Side-chain swaps in a nanobody designed against a CBS domain-containing protein

The target is a CBS domain-containing protein from Planctomycetota.

Target sequence: MQVKEVMTKDVATVDATATVEEAARMMADFNLGFLPVIHEQVTAGVITDRDLVVRVLAEKKDPQKTTVAQVMSPARQSPQDDSLDSGTGIATVAETCELAEAAALMDARGVRRAAVHDANYRITGIVSRADLPGAETAAHSI

Starting nanobody, numbered sequentially along the chain: EVQLVESGGGVVQPGGSLRLSCVASRIDFKNSFMAWYRQTPGNQRDWLATIKSESRIGYADSVKGRFTVSRDNAKNTVYLQMNSLRPEDTALYYCRDTTNGYWGQGTLVTVSS

Predicted starting complex, target first:
């Protein structure tokens, strides 16, 4: 069974030109920890609540004038690009990844959620560790 | 082909009301986050409201209490009820499917005496 069969497909997104204030409001109003960033029908990256703390608040940027594009983690441009895999507290997995493999990757990275990408590295969903095999064991590793 | 078609724009006096509609086609409408934005010339689009369901709605502070978003999943339609309109509400209003990143063509609202 592959990740695409159990992932949440209907994720809210934010446009790359949106302000970080808008992104924060969506996260708060919809209880979301991250948003895929879309521009012109293409995944441009991902922005997390941690990005807002670290890259906006800590750097004293104006939330009403700072765009999501300026602080997001950009989408992977090639297999060698690790932009989505670095520094944000979120991992990525392919849609075709097996459930047990995705669980092992998330456990190794210490993350509870992963963004799911297609073959073109576009974000197509979210998977939670709780929805994967061995979720009871992973809960004690916090 | 995905289409989002806004309607209901027009000219209204300050203090007046308008109701905008956005009809979506060829999307999984009932499972999409639908949103309204507006844009004035030379500026970026401003977020106004997002709706997932009647119990999951968010508003920008600038319109909270004056604007109400709603949806009718049987008609694949999202609405924006705009009350107590002001000259600064004059803009091109856009519908967006925020789940899939699609934009409508916009409908013009003009608030002037």
């Amino acid at each position: 069974m592959q990740v695409k069969e159990v992932m949440t497909k209907d994720v809210a997104t934010v446009d790359a030109t949106a302000t970080v204030e808008e992104a924060a409001r969506m996260m708060a109003d919809f209880n979301l920890g991250f948003l895929p960033v879309i521009h012109e029908q293409v995944t441009a990256g991902v922005i997390t609540d941690r990005d807002l703390v670290v890259r906006v608040l800590a750097e004293k940027k104006d939330p009403q004038k700072t765009t999501v594009a300026q602080v997001m983690s950009p989408a992977r441009q090639s297999p060698q690009d690790d932009s989505l895999d670095s520094g944000t507290g979120i991992a990525t997995v392919a849609e075709t990844c097996e459930l047990a493999e995705a669980a092992a990757l998330m456990d190794a990275r210490g993350v509870r959620r992963a963004a799911v990408h297609d073959a073109n590295y576009r974000i197509t969903g979210i998977v939670s560790r709780a929805d994967l095999p061995g979720a009871e064991t992973a809960a004690h590793s916090i | 082909e995905v289409q989002l078609v806004e309607s209901g724009g027009g000219v209204v006096q300050p203090g007046g009301s308008l109701r905008l509609s956005c009809v979506a086609s060829r999307i999984d409408f009932k499972n999409s986050f639908m949103a309204w934005y507006r844009q004035t010339p030379g500026n970026q689009r401003d977020w106004l409201a997002t709706i997932k369901s009647e119990s999951r709605i968010g508003y920008a502070d600038s319109v909270k209490g004056r604007f109400t978003v709603s949806r009718d999943n049987a008609k694949n339609t999202v609405y924006l009820q705009m009350n107590s309109l002001r000259p600064e509400d004059t803009a091109l209003y856009y519908c967006r499917d925020t789940t899939n990143g699609y934009w409508g063509q916009g409908t013009l609202v003009t608030v002037s005496s």

All structures and binding outcomes described here are computational predictions, and none comes from an experiment.

1. The first mutant combines Thr99His and Tyr102Trp in CDR3, and computed binding goes down. In the starting design, Thr99 grazes target Lys9, Val11 and Thr13, while Tyr102 rests against target Gln41. The larger rings may fit poorly, but the mutant cannot be placed reliably enough to tell. The starting design remains the incumbent, the best so far.

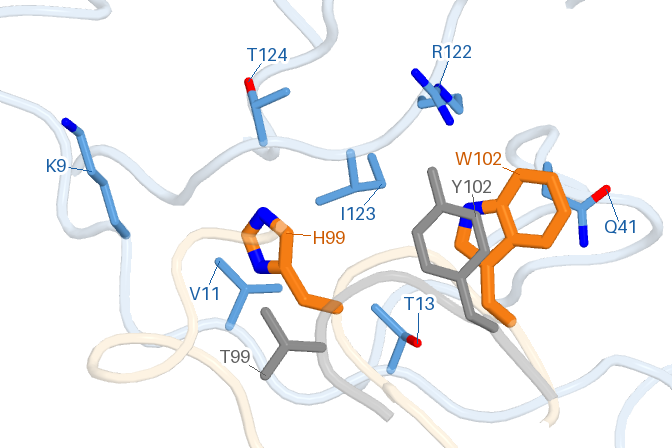
Thr99His and Tyr102Trp near target Lys9, Val11, Thr13 and Gln41, with old side chains gray, new ones orange and target residues blue. Here and below, any dashes link polar atoms that lie close in one sampled model; the text counts only contacts that most of the models share.

2. With Arg56Leu and Gly58Ser in CDR2 and Asn100Gln in CDR3, the modelled interface improves. Leu56 gives up arginine's hydrogen bond to the backbone of target Phe30 but still packs against that residue. Ser58, replacing a glycine that hardly made contact, hydrogen-bonds to target Asp29 and lies against both it and Phe30. Gln100 makes only glancing contacts, so the CDR2 pair is the likelier source of the gain. All three swaps are carried forward.

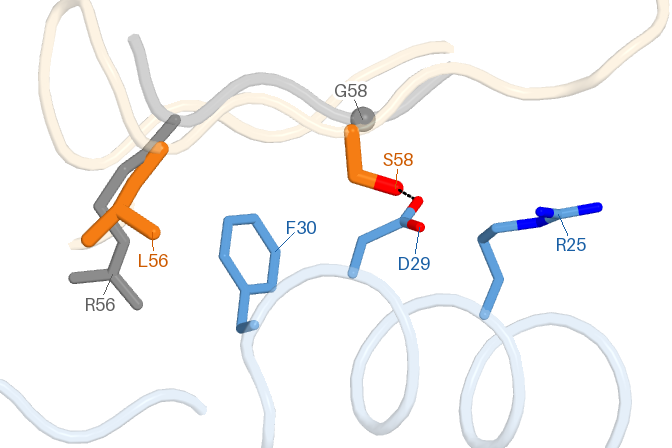
Gly58Ser and Arg56Leu beside target Arg25, Asp29 and Phe30.

3. Together, Phe33Glu, Arg96Lys and Tyr102Ile are predicted to destabilize the complex severely. The incumbent's Phe33, in CDR1, nestles among target Asp10, Val11, Ala12 and Phe30, and its Tyr102 hydrogen-bonds to target Arg122. A carboxylate in a largely nonpolar site beside an aspartate is a plausible liability, although no dependable binding arrangement emerges to confirm it.

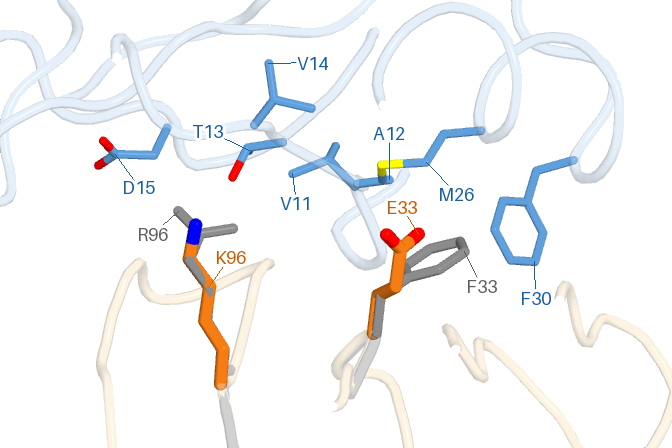
Phe33Glu and Arg96Lys laid onto the incumbent's pose, with target Val11, Ala12, Asp15 and Phe30.

4. Leu56Pro, Ser58Ala and Gln100Ile send computed binding sharply down. Alanine lacks the hydroxyl that bonds to target Asp29, and proline may distort the loop where Leu56 meets target Phe30. Both explanations are inferences, since the mutant's position on the target is uncertain.

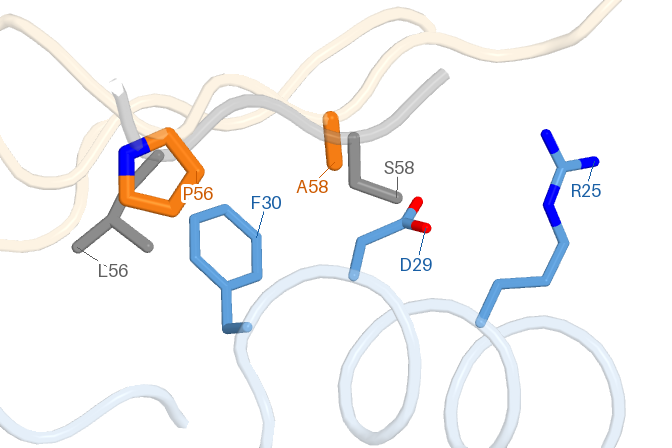
Ser58Ala and Leu56Pro with target Arg25, Asp29 and Phe30.

5. The combination of Thr50Asn, Ser58Arg and Arg96Ala is expected to hurt greatly. Binder Thr50 and Ser58 both sit against target Phe30, where a more polar amide and a long arginine may be hard to accommodate. Arg96 has only marginal contacts at this stage. The model finds no convincing placement, leaving the cause open.

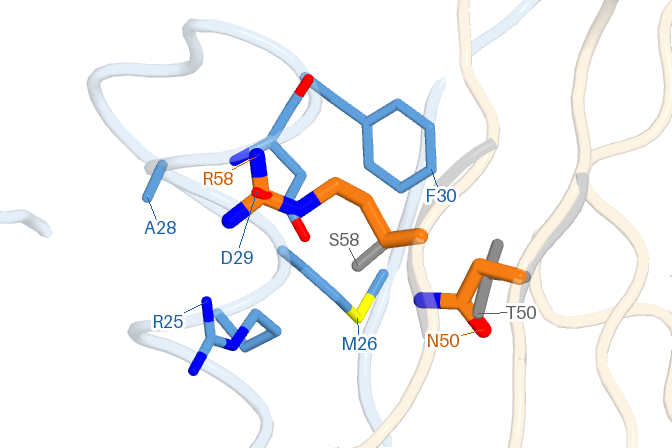
Ser58Arg and Thr50Asn superimposed on the incumbent's pose, near target Met26, Asp29 and Phe30.

6. Glu54Asp and Thr98Asn come next, and computed binding goes up substantially. Binder position 54 has no persistent contact before or after. Thr98 already had a backbone hydrogen bond to target Thr13, and Asn98 also pairs with it main chain to main chain. Better seating of CDR3 may contribute, but the starting design made that pairing with threonine, so the contacts do not fully explain the gain. Both swaps join the incumbent.

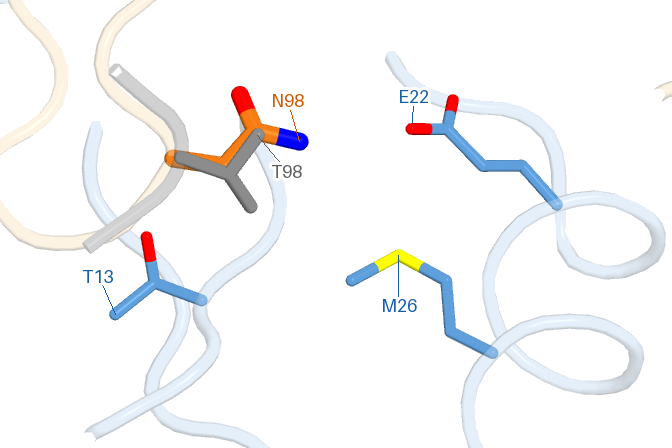
Thr98Asn with target Thr13, Glu22 and Met26.

7. Ser55Gly and Ile57Thr leave computed binding essentially unchanged. Binder position 55 makes no lasting contact, and either side chain at 57 merely brushes the target helix around Phe30, which may explain the tolerance. Binder Asn31 gains packing against target Lys9, but the incumbent stays.

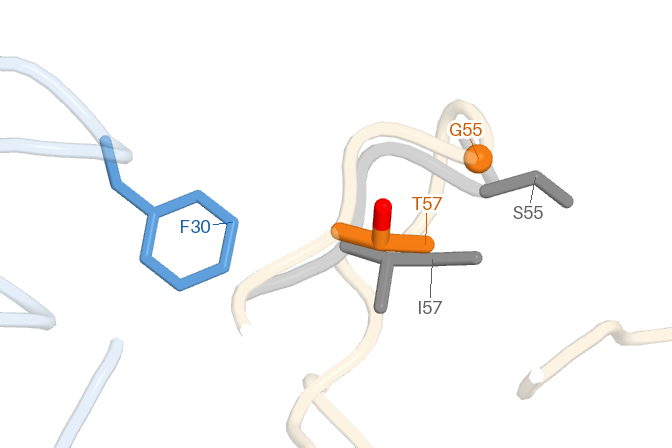
Ile57Thr and Ser55Gly shown with target Phe30.

8. With Leu56Tyr, Arg96His and Thr99Gln, the modelled interface deteriorates markedly. Tyr56 keeps contact with target Phe30 and adds a hydrogen bond to its backbone, but His96 loses the salt bridge that Arg96 now forms with target Asp15. Gln99 leaves target Val11 for the backbones of target Lys9 and Thr124, and binder Asn98 loses its main-chain pairing with target Thr13. The new bonds apparently cannot compensate for an unsettled CDR3.

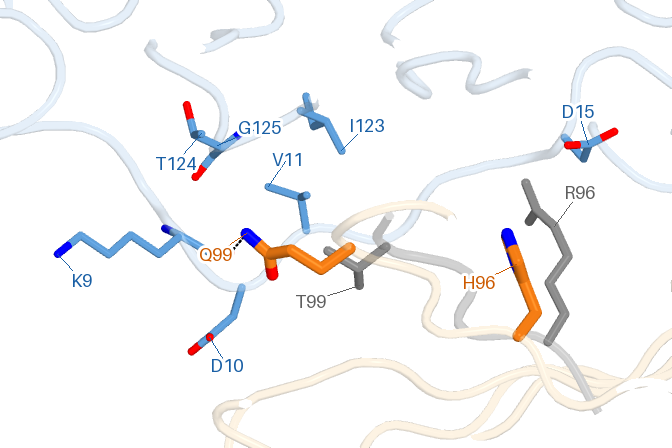
Thr99Gln and Arg96His near target Lys9, Val11, Asp15 and Thr124.

9. A mutant carrying Phe33Arg, Thr50Met and Asn98Thr is predicted to destabilize the complex strongly. Arg33 hydrogen-bonds to the backbone of target Asp10 but lacks phenylalanine's packing with target Val11 and Phe30. Met50 still meets target Phe30, and Thr98 retains the main-chain pairing. Framework Trp47 moves from target Glu22 and Arg25 to Asp29 and Phe30, suggesting that the whole nanobody shifts along the helix.

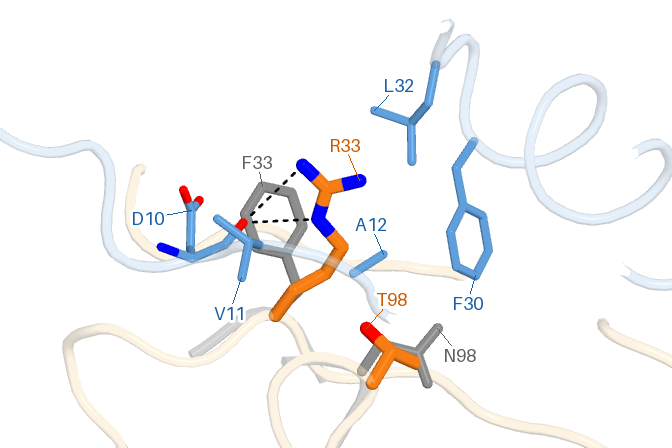
Phe33Arg and Asn98Thr near target Asp10, Val11, Ala12 and Phe30, with the old binder laid onto the new pose.

10. Under Phe33Leu and Leu56Tyr, computed binding goes down steeply. Tyr56 lies against target Phe30 as leucine did, whereas Leu33 keeps target Asp10 and Ala12 but loses Val11 and Phe30. Hydrophobicity alone therefore seems insufficient at binder position 33, where the ring's reach may matter. Tyr56 could share the blame, as it also appears in mutant 8.

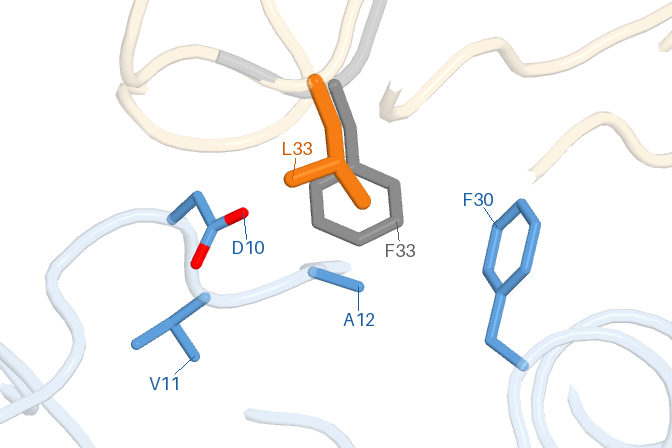
Phe33Leu among target Asp10, Val11, Ala12 and Phe30.

11. Arg96Met with Gln100Arg is expected neither to help nor to hurt. Met96 forfeits the salt bridge to target Asp15, and binder position 100 transfers its hydrogen bond from the backbone of target Ile123 to that of Lys9. Either the bridge is dispensable or new contacts, including binder Asn31 against target Asp10, offset its loss. Neither swap is kept.

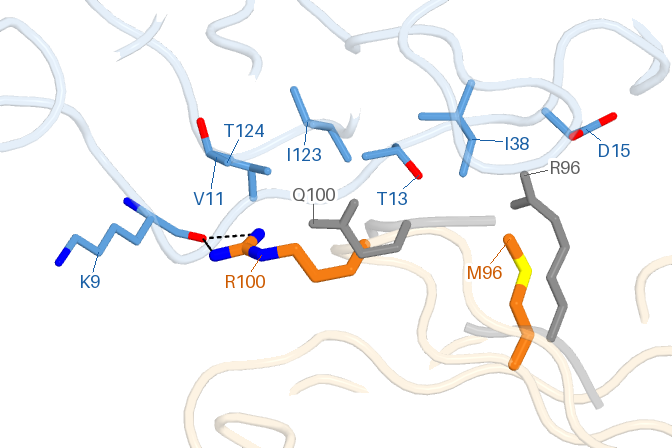
Gln100Arg and Arg96Met with target Lys9, Asp15, Ile38 and Ile123.

12. Lys30Ser, Ser32His, Ile57Thr and Arg96Lys are jointly predicted to stabilize the complex. Lys96 preserves the salt bridge to target Asp15 without arginine's packing. Binder positions 30 and 32 have no sustained contact, and Thr57 only skims target Phe30. Binder Asn31 settles against target Lys9, but that also happened without benefit in mutant 7, so the contacts offer no clear explanation. This mutant becomes the incumbent.

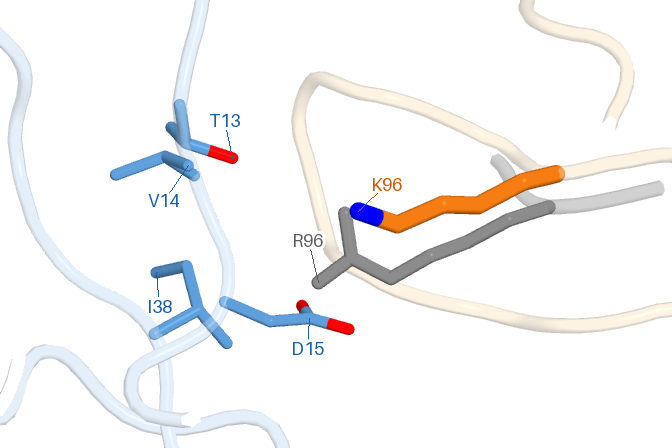
Arg96Lys beside target Thr13, Val14, Asp15 and Ile38.

13. The swaps Ser30Lys, Thr57Ala, Lys96Arg and Gln100Asn are expected to hurt. Arg96 still bridges to target Asp15, Asn100 keeps glutamine's hydrogen bond to the backbone of target Ile123, and binder positions 30 and 57 remain peripheral. However, the shorter Asn100 no longer packs against Ile123, and neighbouring Thr99 loses a backbone hydrogen bond to target Thr13. A looser CDR3 may account for the decline.

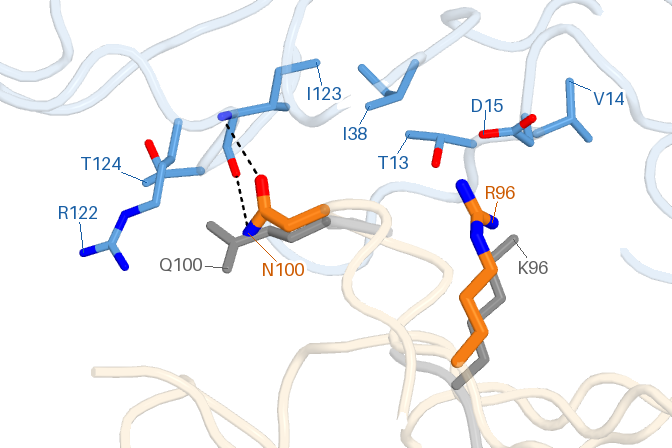
Gln100Asn and Lys96Arg near target Thr13, Asp15 and Ile123.

14. After Asn31Gln and Thr99Ile, the modelled interface deteriorates greatly. Thr99 packs against target Val11 and hydrogen-bonds to its backbone, besides bonding to target Thr13. Isoleucine, similarly branched but larger and without a hydroxyl, manages only faint contacts. Gln31 also loses asparagine's packing with target Lys9, so the missing hydroxyl is a likely cause without being an isolated one.

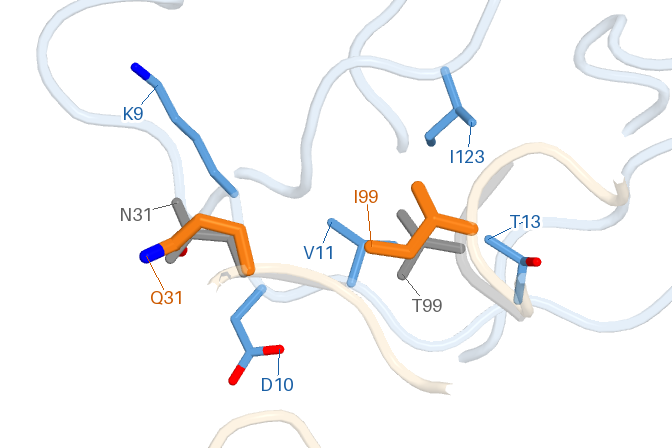
Thr99Ile and Asn31Gln with target Lys9, Asp10, Val11 and Thr13.

15. Remodelling CDR2 with Thr50Ile, Leu56Ala, Ser58Tyr and Tyr59Leu drives computed binding far down. Ile50 and Tyr58 still touch target Phe30, but Ala56 no longer reaches it, and Ser58's hydrogen bond to target Asp29 disappears. Target Arg25 loses both its backbone hydrogen bond with binder position 59 and its salt bridge with framework Asp61. The nanobody appears to release part of the helix.

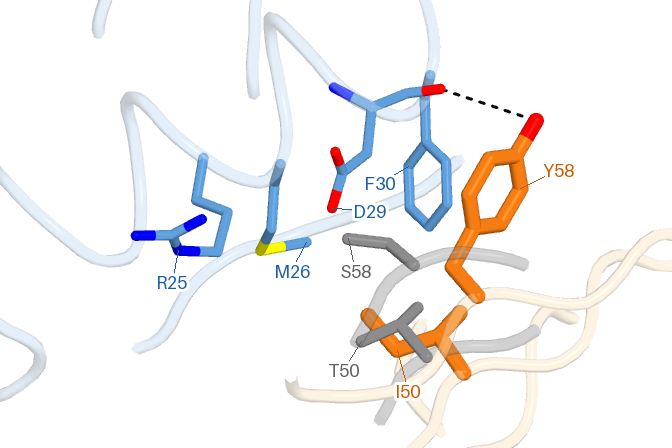
Ser58Tyr and Thr50Ile beside target Arg25, Met26, Asp29 and Phe30.

16. Pairing Phe33Asn with Lys96Arg is predicted to destabilize the complex severely. The mutant has no trustworthy docked position from which to read contacts. Arginine at binder position 96 bridged to target Asp15 in the previous incumbent, so suspicion falls mainly on Asn33, probably too small and polar to replace a ring spanning target Val11, Ala12 and Phe30.

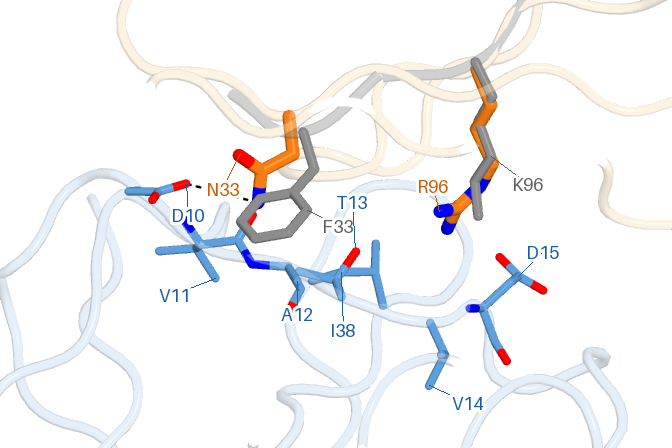
Phe33Asn and Lys96Arg with target Asp10, Val11, Ala12 and Asp15.

The best design overall is mutant 12, with a confidently modelled interface and computed binding far above that of the start. It carries Lys30Ser, Ser32His, Glu54Asp, Arg56Leu, Ile57Thr, Gly58Ser, Arg96Lys, Thr98Asn and Asn100Gln.

Final sequence: EVQLVESGGGVVQPGGSLRLSCVASRIDFSNHFMAWYRQTPGNQRDWLATIKSDSLTSYADSVKGRFTVSRDNAKNTVYLQMNSLRPEDTALYYCKDNTQGYWGQGTLVTVSS

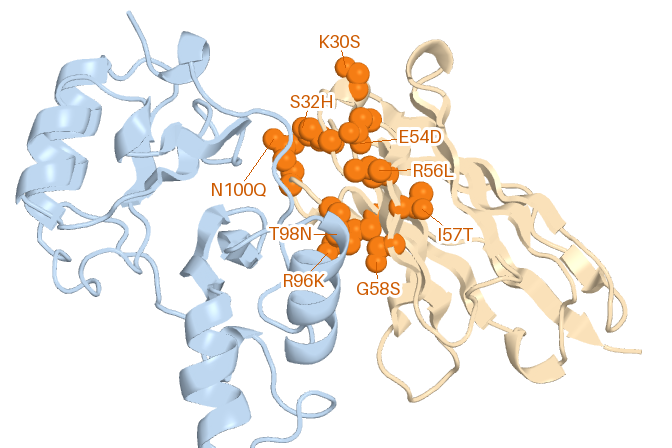
The whole final complex, with the target pale blue, the binder pale orange and side chains that differ from the start as orange spheres.

The predictions favor a binder that surrounds target Phe30. Binder Phe33 links that residue to the target's Asp10 to Ala12 loop, while binder Thr50, Lys52 and Leu56 supply further packing. A small hydroxyl side chain at binder position 58 suits target Asp29. Further along the helix, binder Tyr37, Trp47, Tyr59 and Asp61 hold target Glu22 and Arg25 through aromatic packing, hydrogen bonds and a salt bridge.

In CDR3, the predictions favor polar residues and hydrogen bonding to the target backbone: Asn98 at target Thr13, the compact Thr99 at target Val11, and Gln100 at target Ile123. Binder Tyr102 packs against target Gln41 and bonds to target Arg122. A positive charge at binder position 96 complements target Asp15, though methionine is tolerated alongside Arg100.

The models argue against charged, small polar or aliphatic replacements for binder Phe33, bulkier residues at 99, and giving up serine at 58. Because every mutant combines swaps, these preferences remain inferences about individual positions.